Student: The target is a DUF2809 domain-containing protein: MNRDPFLHLLLSRRWWTYSPRTATWIEHATHGFNLFEGAAWTVFAGLVLARFIRHRRSWIEVPYALAFFTFGLTDFREAYALDSWLIVLKAINLVALFGLRGYVIRRCYPESRLF

The starting minibinder is: QKLKIIEIVFLLEMIIDFIFEYIYNYYDKIAEEQGNEEAKREIKEELEEIRKEIKRKIIEIAKELL

Predicted complex (target, then binder):
């Protein structure tokens, strides 16, 4: 149902697409960097989840790990195309990460500066 | 574009914290094996100051880009 066609058009704006056959050197580098970012966030998601499994200090650590994982997925998507809806999703995900990180460090791991 | 800068700063801080935690644990283990509590404290203090300075510089650079 297209209740908001104007909003749908704005969110569907495509800022960039990676085309391996025609990509410039800079576009290849951008593609690789986003893949690296995605992998890095996924590794941090794994580290957070492993810490939760080992120490079991709060079940809120699971949403925290999930937020890292989904952020990694957004970077993997960004490696191929960047749309306005992806930018909005990444912004929301980043705010969630900052909030969850602050809570987890303060309540669960006050002596840790990691995550 | 501003969002990407914030993301990169966050990633850099996470990586820096991970690296420094590894370095701290490595030197702390060596100092503990030698029973040298003075070196253990000094290493912790020096590493923490370096970590804070690096983060401060990253934030300063990010502010100029924003």
């Amino acid at each position: 149902m297209n209740r908001d066609p104007f909003l749908h058009l704005l969110l569907s704006r495509r800022w960039w697409t990676y085309s391996p056959r025609t990509a410039t050197w800079i576009e290849h580098a951008t593609h690789g960097f986003n893949l690296f970012e995605g992998a890095a966030w996924t590794v941090f998601a794994g580290l957070v989840l492993a810490r939760f499994i080992r120490h079991r200090r709060s079940w809120i650590e699971v949403p925290y790990a999930l937020a890292f994982f989904t952020f990694g997925l957004t970077d993997f998507r960004e490696a191929y195309a960047l749309d306005s809806w992806l930018i909005v999703l990444k912004a929301i995900n980043l705010v969630a990460l900052f909030g969850l990180r602050g809570y987890v460090i303060r309540r669960c791991y006050p002596e840790s500066r990691l995550f | 574009q501003k969002l990407k800068i914030i993301e990169i700063v966050f990633l850099l801080e996470m990586i820096i914290d991970f690296i420094f935690e590894y370095i701290y644990n490595y030197y702390d283990k060596i100092a503990e094996e030698q029973g040298n509590e003075e070196a253990k404290r000094e290493i912790k203090e020096e590493l923490e100051e370096i970590r804070k300075e690096i983060k401060r510089k990253i934030i300063e650079i990010a502010k100029e880009l924003l």

All structures and outcomes here are computed predictions, not measurements.

Tell me whether the F10D, M14I candidate gains or loses affinity.

Tutor: It loses predicted affinity. On the binder's first helix, Phe10 nestles among target residues including Trp41, Leu94 and Phe98, while Met14 meets the target's Trp41, Phe44, Phe68 and Phe115. The candidate has no reliable pose. Charged aspartate probably suits this greasy surface poorly, though isoleucine may contribute.

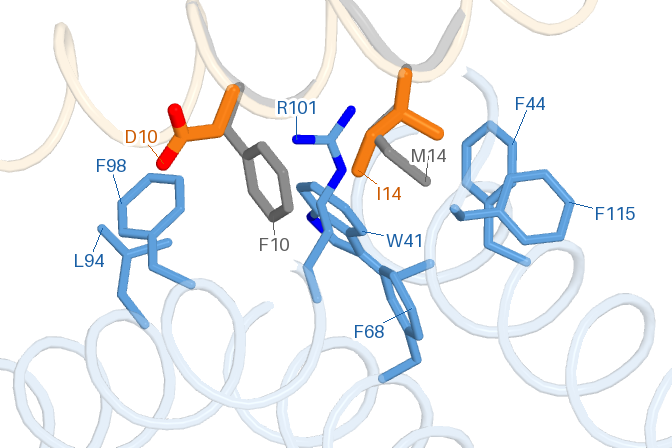
F10D and M14I overlaid on the parent's pose, with old side chains gray, new ones orange, and target residues including Trp41 and Phe98 blue. Each close-up shows one of several predicted models, with close polar atoms joined by dashes; the text follows the consensus of the predictions, so the two can differ.

Student: Suppose someone swaps in I8T and K52E. Is that an upgrade?

Tutor: Yes, a predicted upgrade, and it becomes the parent. Binder Thr8 keeps isoleucine's contact with target Phe33 and adds a hydrogen bond to target Glu37. On the binder's second helix, Lys52 has no steady partner, whereas Glu52 forms a salt bridge with target Arg113. Either new pairing could explain the gain.

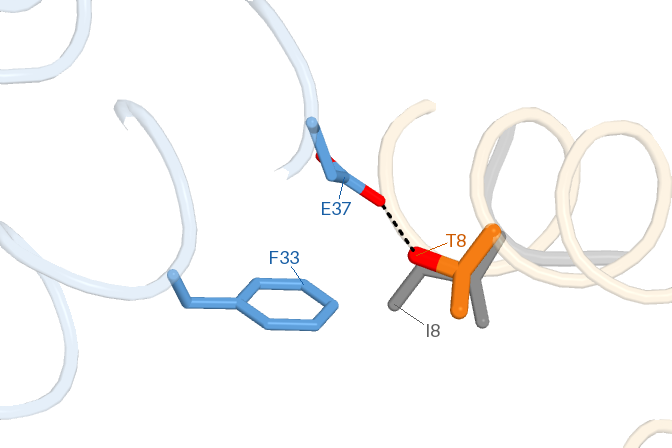
I8T beside target Phe33 and Glu37.

Student: Would K4R, E7Y and F18I help or hurt?

Tutor: Hurt badly, with no dependable pose predicted. In the parent, Lys4 pairs with the target's acidic Glu37, Asp75 and Glu78, Glu7 with target Lys90, and Phe18 rests on target Leu47 and Leu114. Larger residues may crowd the polar site, and isoleucine may cover less than the ring.

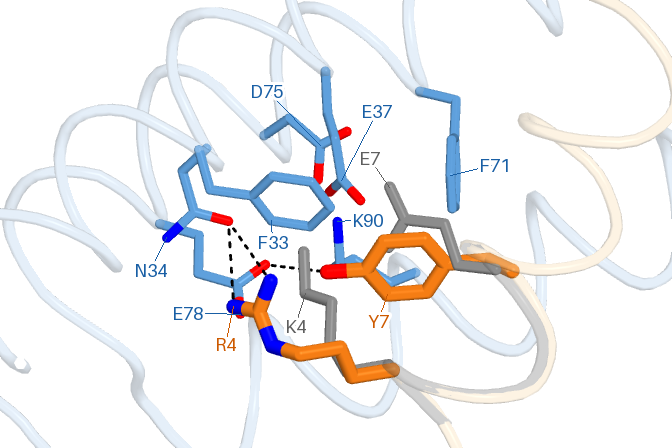
E7Y and K4R near target Glu37, Asp75, Glu78 and Lys90.

Student: Does F10W with L11P gain or lose affinity?

Tutor: It loses heavily in the prediction and cannot be placed reliably. The parent's Leu11 lies against target Glu37, Ala40, Trp41 and Phe44. Proline likely distorts the first helix, and tryptophan may overfill the space around binder Phe10.

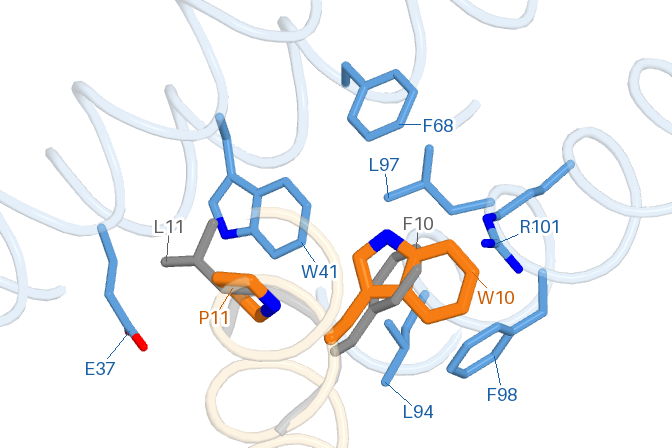
F10W and L11P overlaid on the parent's pose, near target Trp41, Phe68 and Phe98.

Student: Would K4R with L11V be an upgrade?

Tutor: No, a large predicted downgrade, with an uncertain pose. Arginine keeps the charge of binder Lys4, so any trouble at the target's acidic cluster may concern shape. Valine is shorter than leucine and less comfortable in a helix. Either could be responsible.

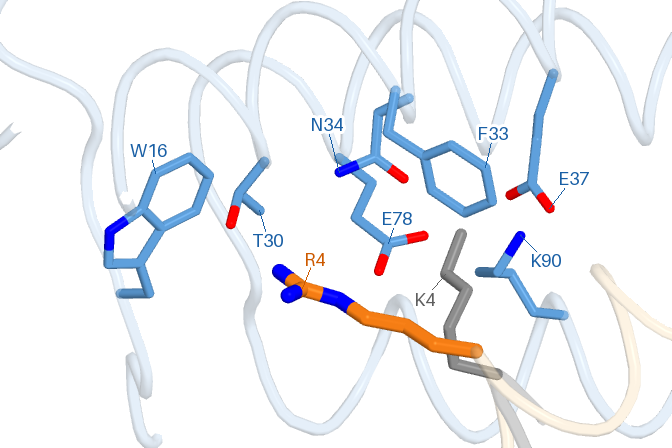
K4R overlaid on the parent's pose, near target Asn34, Glu37 and Glu78.

Student: Do T8R, F10Y and M14V help or hurt?

Tutor: They hurt predicted binding greatly, and no convincing complex emerges. The binder gives up the threonine that bonds to target Glu37, adds a hydroxyl to a ring in mostly nonpolar surroundings, and shortens the side chain reaching target Phe44, Phe68 and Phe115. Each is a plausible cost.

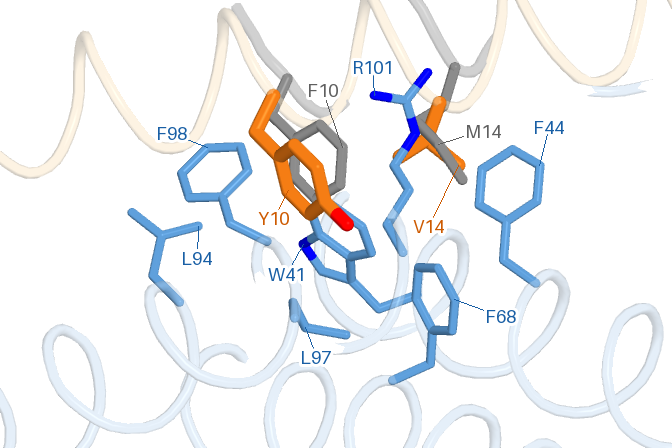
F10Y and M14V among target Trp41, Phe44, Phe68 and Phe98.

Student: Tell me whether L11F with K55I gains or loses affinity.

Tutor: It loses much of its predicted affinity and lacks a trustworthy pose. Removing binder Lys55 should ease repulsion from target Arg113, so I suspect phenylalanine, which may not fit where leucine meets target Ala40 and Trp41.

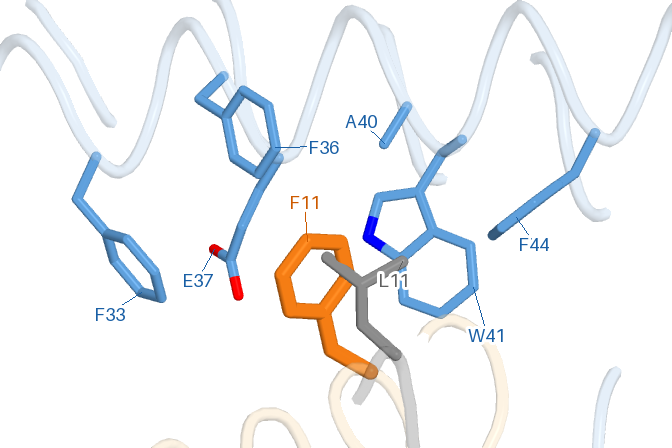
L11F beside target Ala40, Trp41 and Phe44.

Student: Suppose D17V and R51P go in. An upgrade?

Tutor: No, a steep predicted downgrade, leaving the pose unresolved. The parent's Asp17 touches target Leu114, and its Arg51 sits near target Arg113. Proline removes that repulsion but probably disrupts the second helix, and valine's effect cannot be separated out.

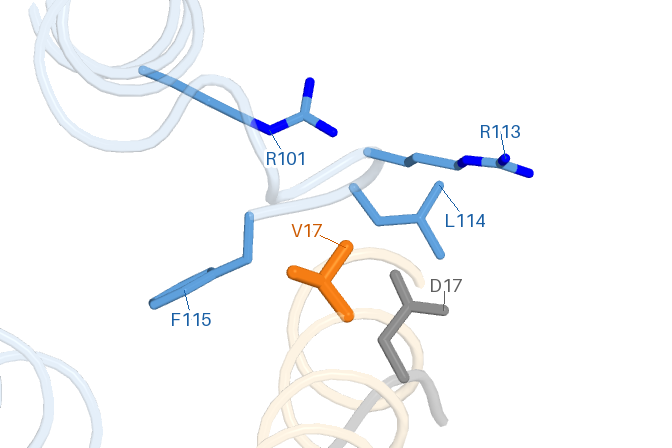
D17V near target Arg101, Arg113 and Leu114.

Student: Would T8I, F18Y and E52I help or hurt?

Tutor: Hurt, by prediction. Binder Ile8 still touches target Phe33 but cannot bond to target Glu37, and binder Ile52 loses the bridge to target Arg113. Tyrosine keeps phenylalanine's contacts, so the lost polar pairings are the likelier cause.

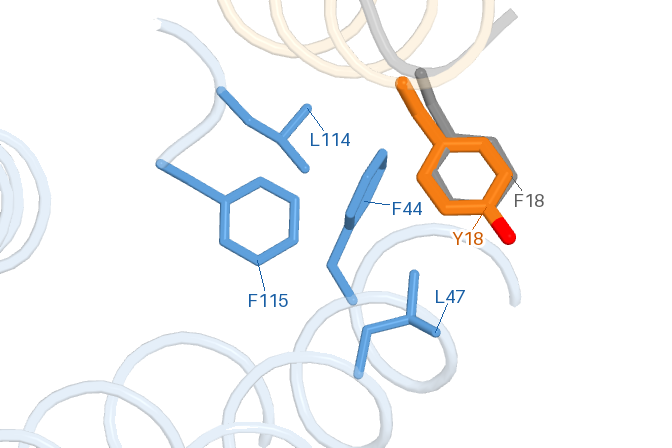
F18Y near target Leu47, Leu114 and Phe115.

Student: Does E7W with T8A gain or lose affinity?

Tutor: Predicted affinity falls sharply, with no credible pose. The parent's Glu7 bonds to target Trp41 and Lys90, in a spot where tryptophan may be too bulky. Alanine also removes the hydroxyl that reaches target Glu37.

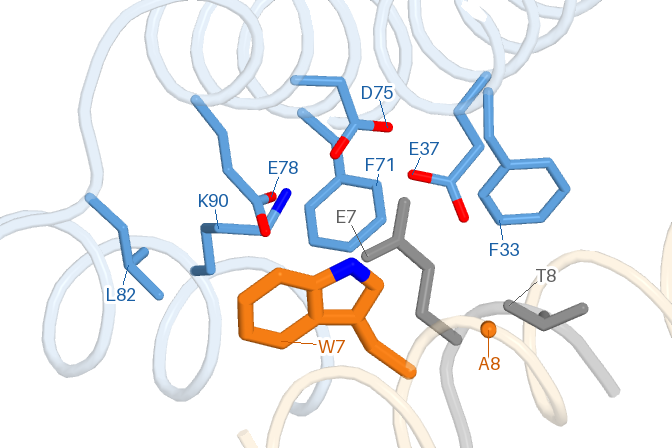
E7W and T8A near target Glu37, Phe71 and Lys90.

Student: Is swapping in E7Q and M14L an upgrade?

Tutor: Yes, predicted binding improves, and both carry forward. Binder Glu7 pairs with target Lys90 but lies near the target's Glu37, Asp75 and Glu78. Neutral glutamine hydrogen-bonds to Glu37, Asp75 and Lys90, probably relieving repulsion. Binder Leu14 keeps methionine's contacts with target Phe44, Phe68 and Phe115, and may contribute too.

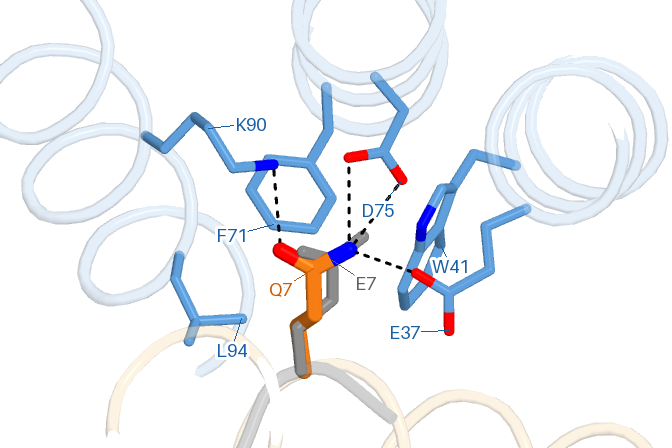
E7Q among target Glu37, Asp75 and Lys90.

Student: Would T8V, E48D and A62G help or hurt?

Tutor: They hurt modelled binding. Valine resembles threonine in shape and still touches target Phe33, but loses the hydrogen bond to target Glu37. Binder Asp48 retains glutamate's bridge to target Arg113. Binder position 62 has no steady target contact either way, though glycine may loosen the second helix.

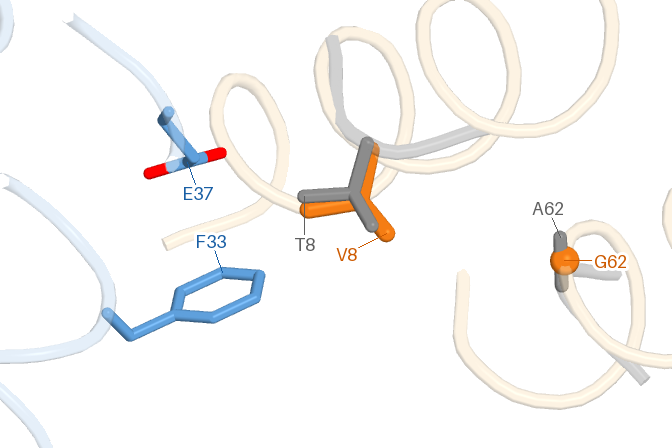
T8V and A62G, with target Phe33 and Glu37.

Student: Tell me whether L3V, F10I and E21M gain or lose affinity.

Tutor: The predicted loss is large. Binder Val3 still meets target Lys90 and Ala91, and binder Met21 still meets target Leu114. Binder Ile10 keeps the target's Trp41 and Phe98 but loses its Phe68, Leu97 and Arg101, suggesting that the ring's reach matters.

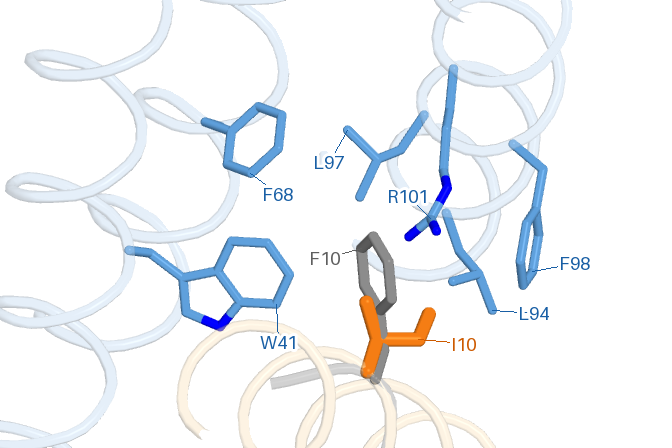
F10I among target Trp41, Phe68, Leu97, Phe98 and Arg101.

Student: Suppose someone introduces E48P and E52I. An upgrade?

Tutor: No, a major predicted downgrade. Both parent glutamates pair with target Arg113, and neither replacement holds a steady contact. Proline may also bend the second helix.

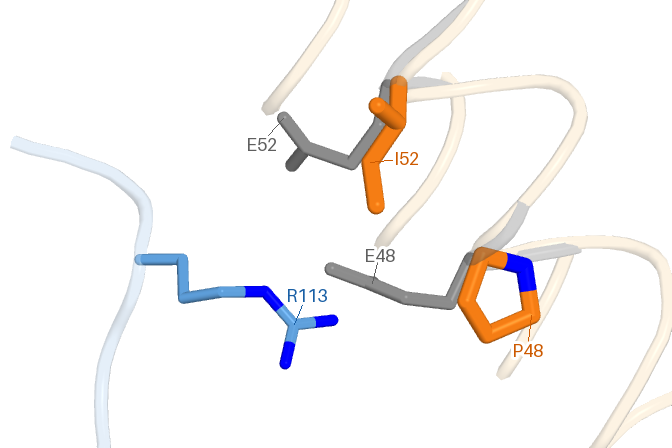
E52I and E48P, with target Arg113.

Student: Would Q1S, F18Y and D28E help or hurt?

Tutor: Help, in the prediction, making this the parent. Binder Tyr18 touches target Leu47, Leu114 and Phe115 just as phenylalanine does. Binder positions 1, in a loop, and 28, on the first helix, have no steady target contact before or after. Elsewhere, binder Leu3 picks up target Ile87 and binder Glu21 picks up target Arg113, but the contacts do not clearly explain the gain.

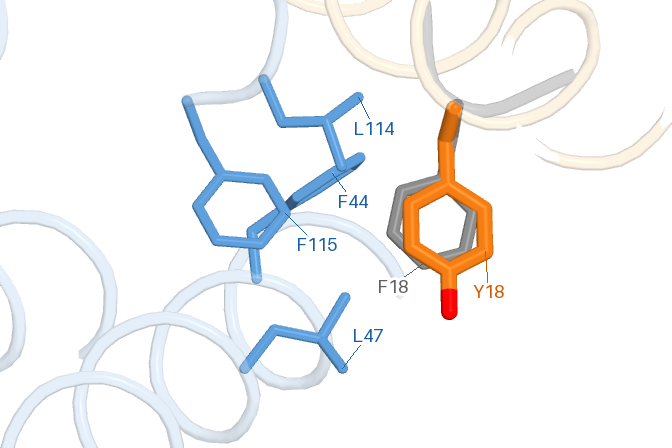
F18Y beside target Phe44, Leu47, Leu114 and Phe115.

Student: Does Y18H with E21L gain or lose affinity?

Tutor: It is predicted to lose a great deal. Smaller, more polar histidine keeps only target Phe115, losing the target's Leu47 and Leu114. Binder Leu21 keeps Leu114 but leaves target Arg113, whose bridge to binder Glu52 also disappears. Both mutations may weaken this end of the interface.

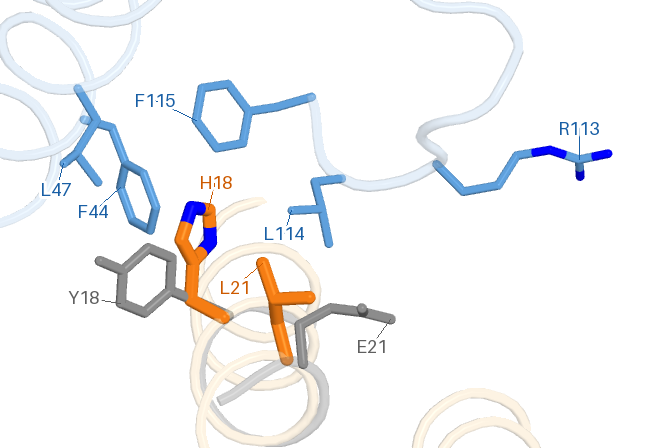
Y18H and E21L near target Leu47, Arg113, Leu114 and Phe115.

Student: Would L11Y with E21L be an upgrade?

Tutor: No, a severe predicted downgrade, without a reliable pose. Tyrosine may be too large for leucine's place against target Ala40 and Trp41. However, E21L, which replaces a residue touching target Arg113 and Leu114, also appears in the previous candidate and may share the blame.

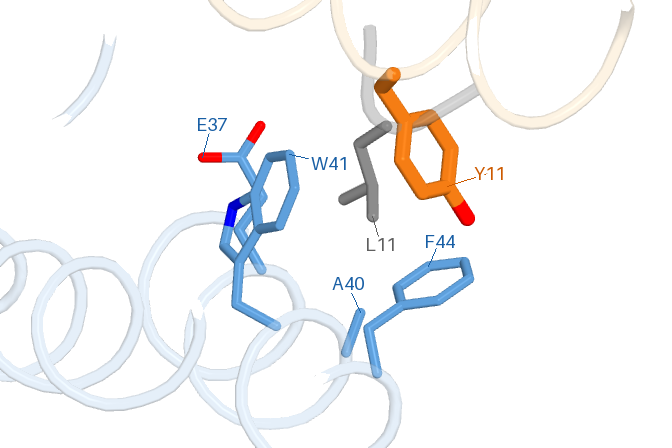
L11Y near target Glu37, Ala40, Trp41 and Phe44.

Student: Do L11F and E48Q help or hurt?

Tutor: They hurt predicted binding badly, and the placement is again uncertain. Glutamine removes the charge that binder Glu48 offers target Arg113. L11F now fares poorly with different companions, which strengthens the suspicion of crowding without proving it.

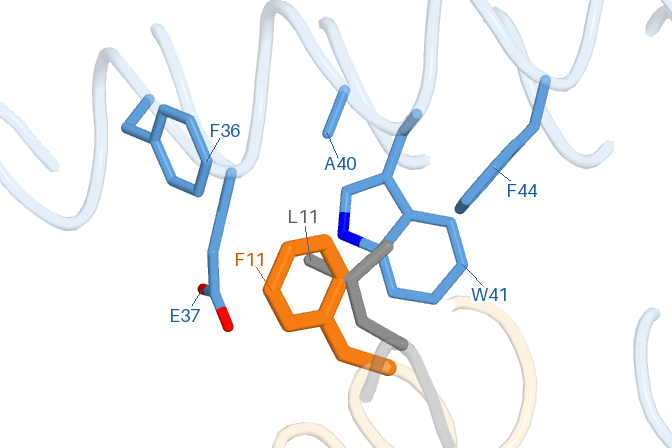
L11F near target Glu37, Ala40, Trp41 and Phe44.

Student: Which design is best overall?

Tutor: The one carrying Q1S, E7Q, I8T, M14L, F18Y, D28E and K52E. It is predicted to bind far better than the start, with a confidently modelled interface: SKLKIIQTVFLLELIIDYIFEYIYNYYEKIAEEQGNEEAKREIKEELEEIREEIKRKIIEIAKELL

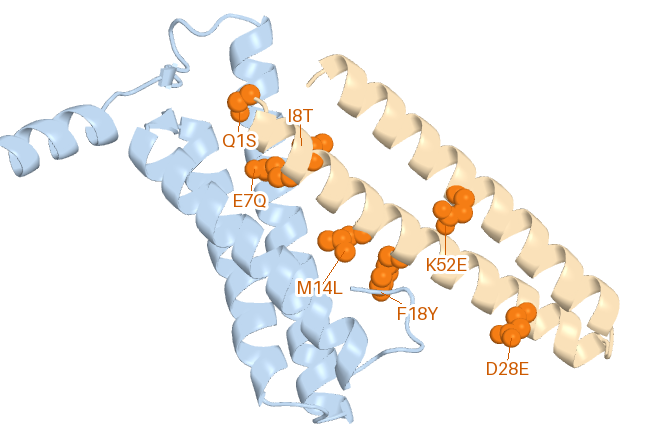
The final complex, with the target pale blue, the binder pale orange and side chains that differ from the start as orange spheres.

Student: What does this target want from a binder?

Tutor: The predictions favor a first helix that covers the target's nonpolar surface with Phe10, Leu11, Leu14 and a large aromatic residue at 18, supported by its Leu3, Ile6 and Ile15. At the target's acidic cluster, they favor the binder's positive Lys4 beside neutral, hydrogen-bonding Gln7 and Thr8. On the second helix, they favor acidic residues at 48 and 52 facing target Arg113.

They disfavor helix prolines, rings at binder positions 7 and 11, arginine at 4, replacing Phe10, and losing the hydroxyl at 8 or the bridges to target Arg113. Because every candidate combines mutations, each preference remains an inference.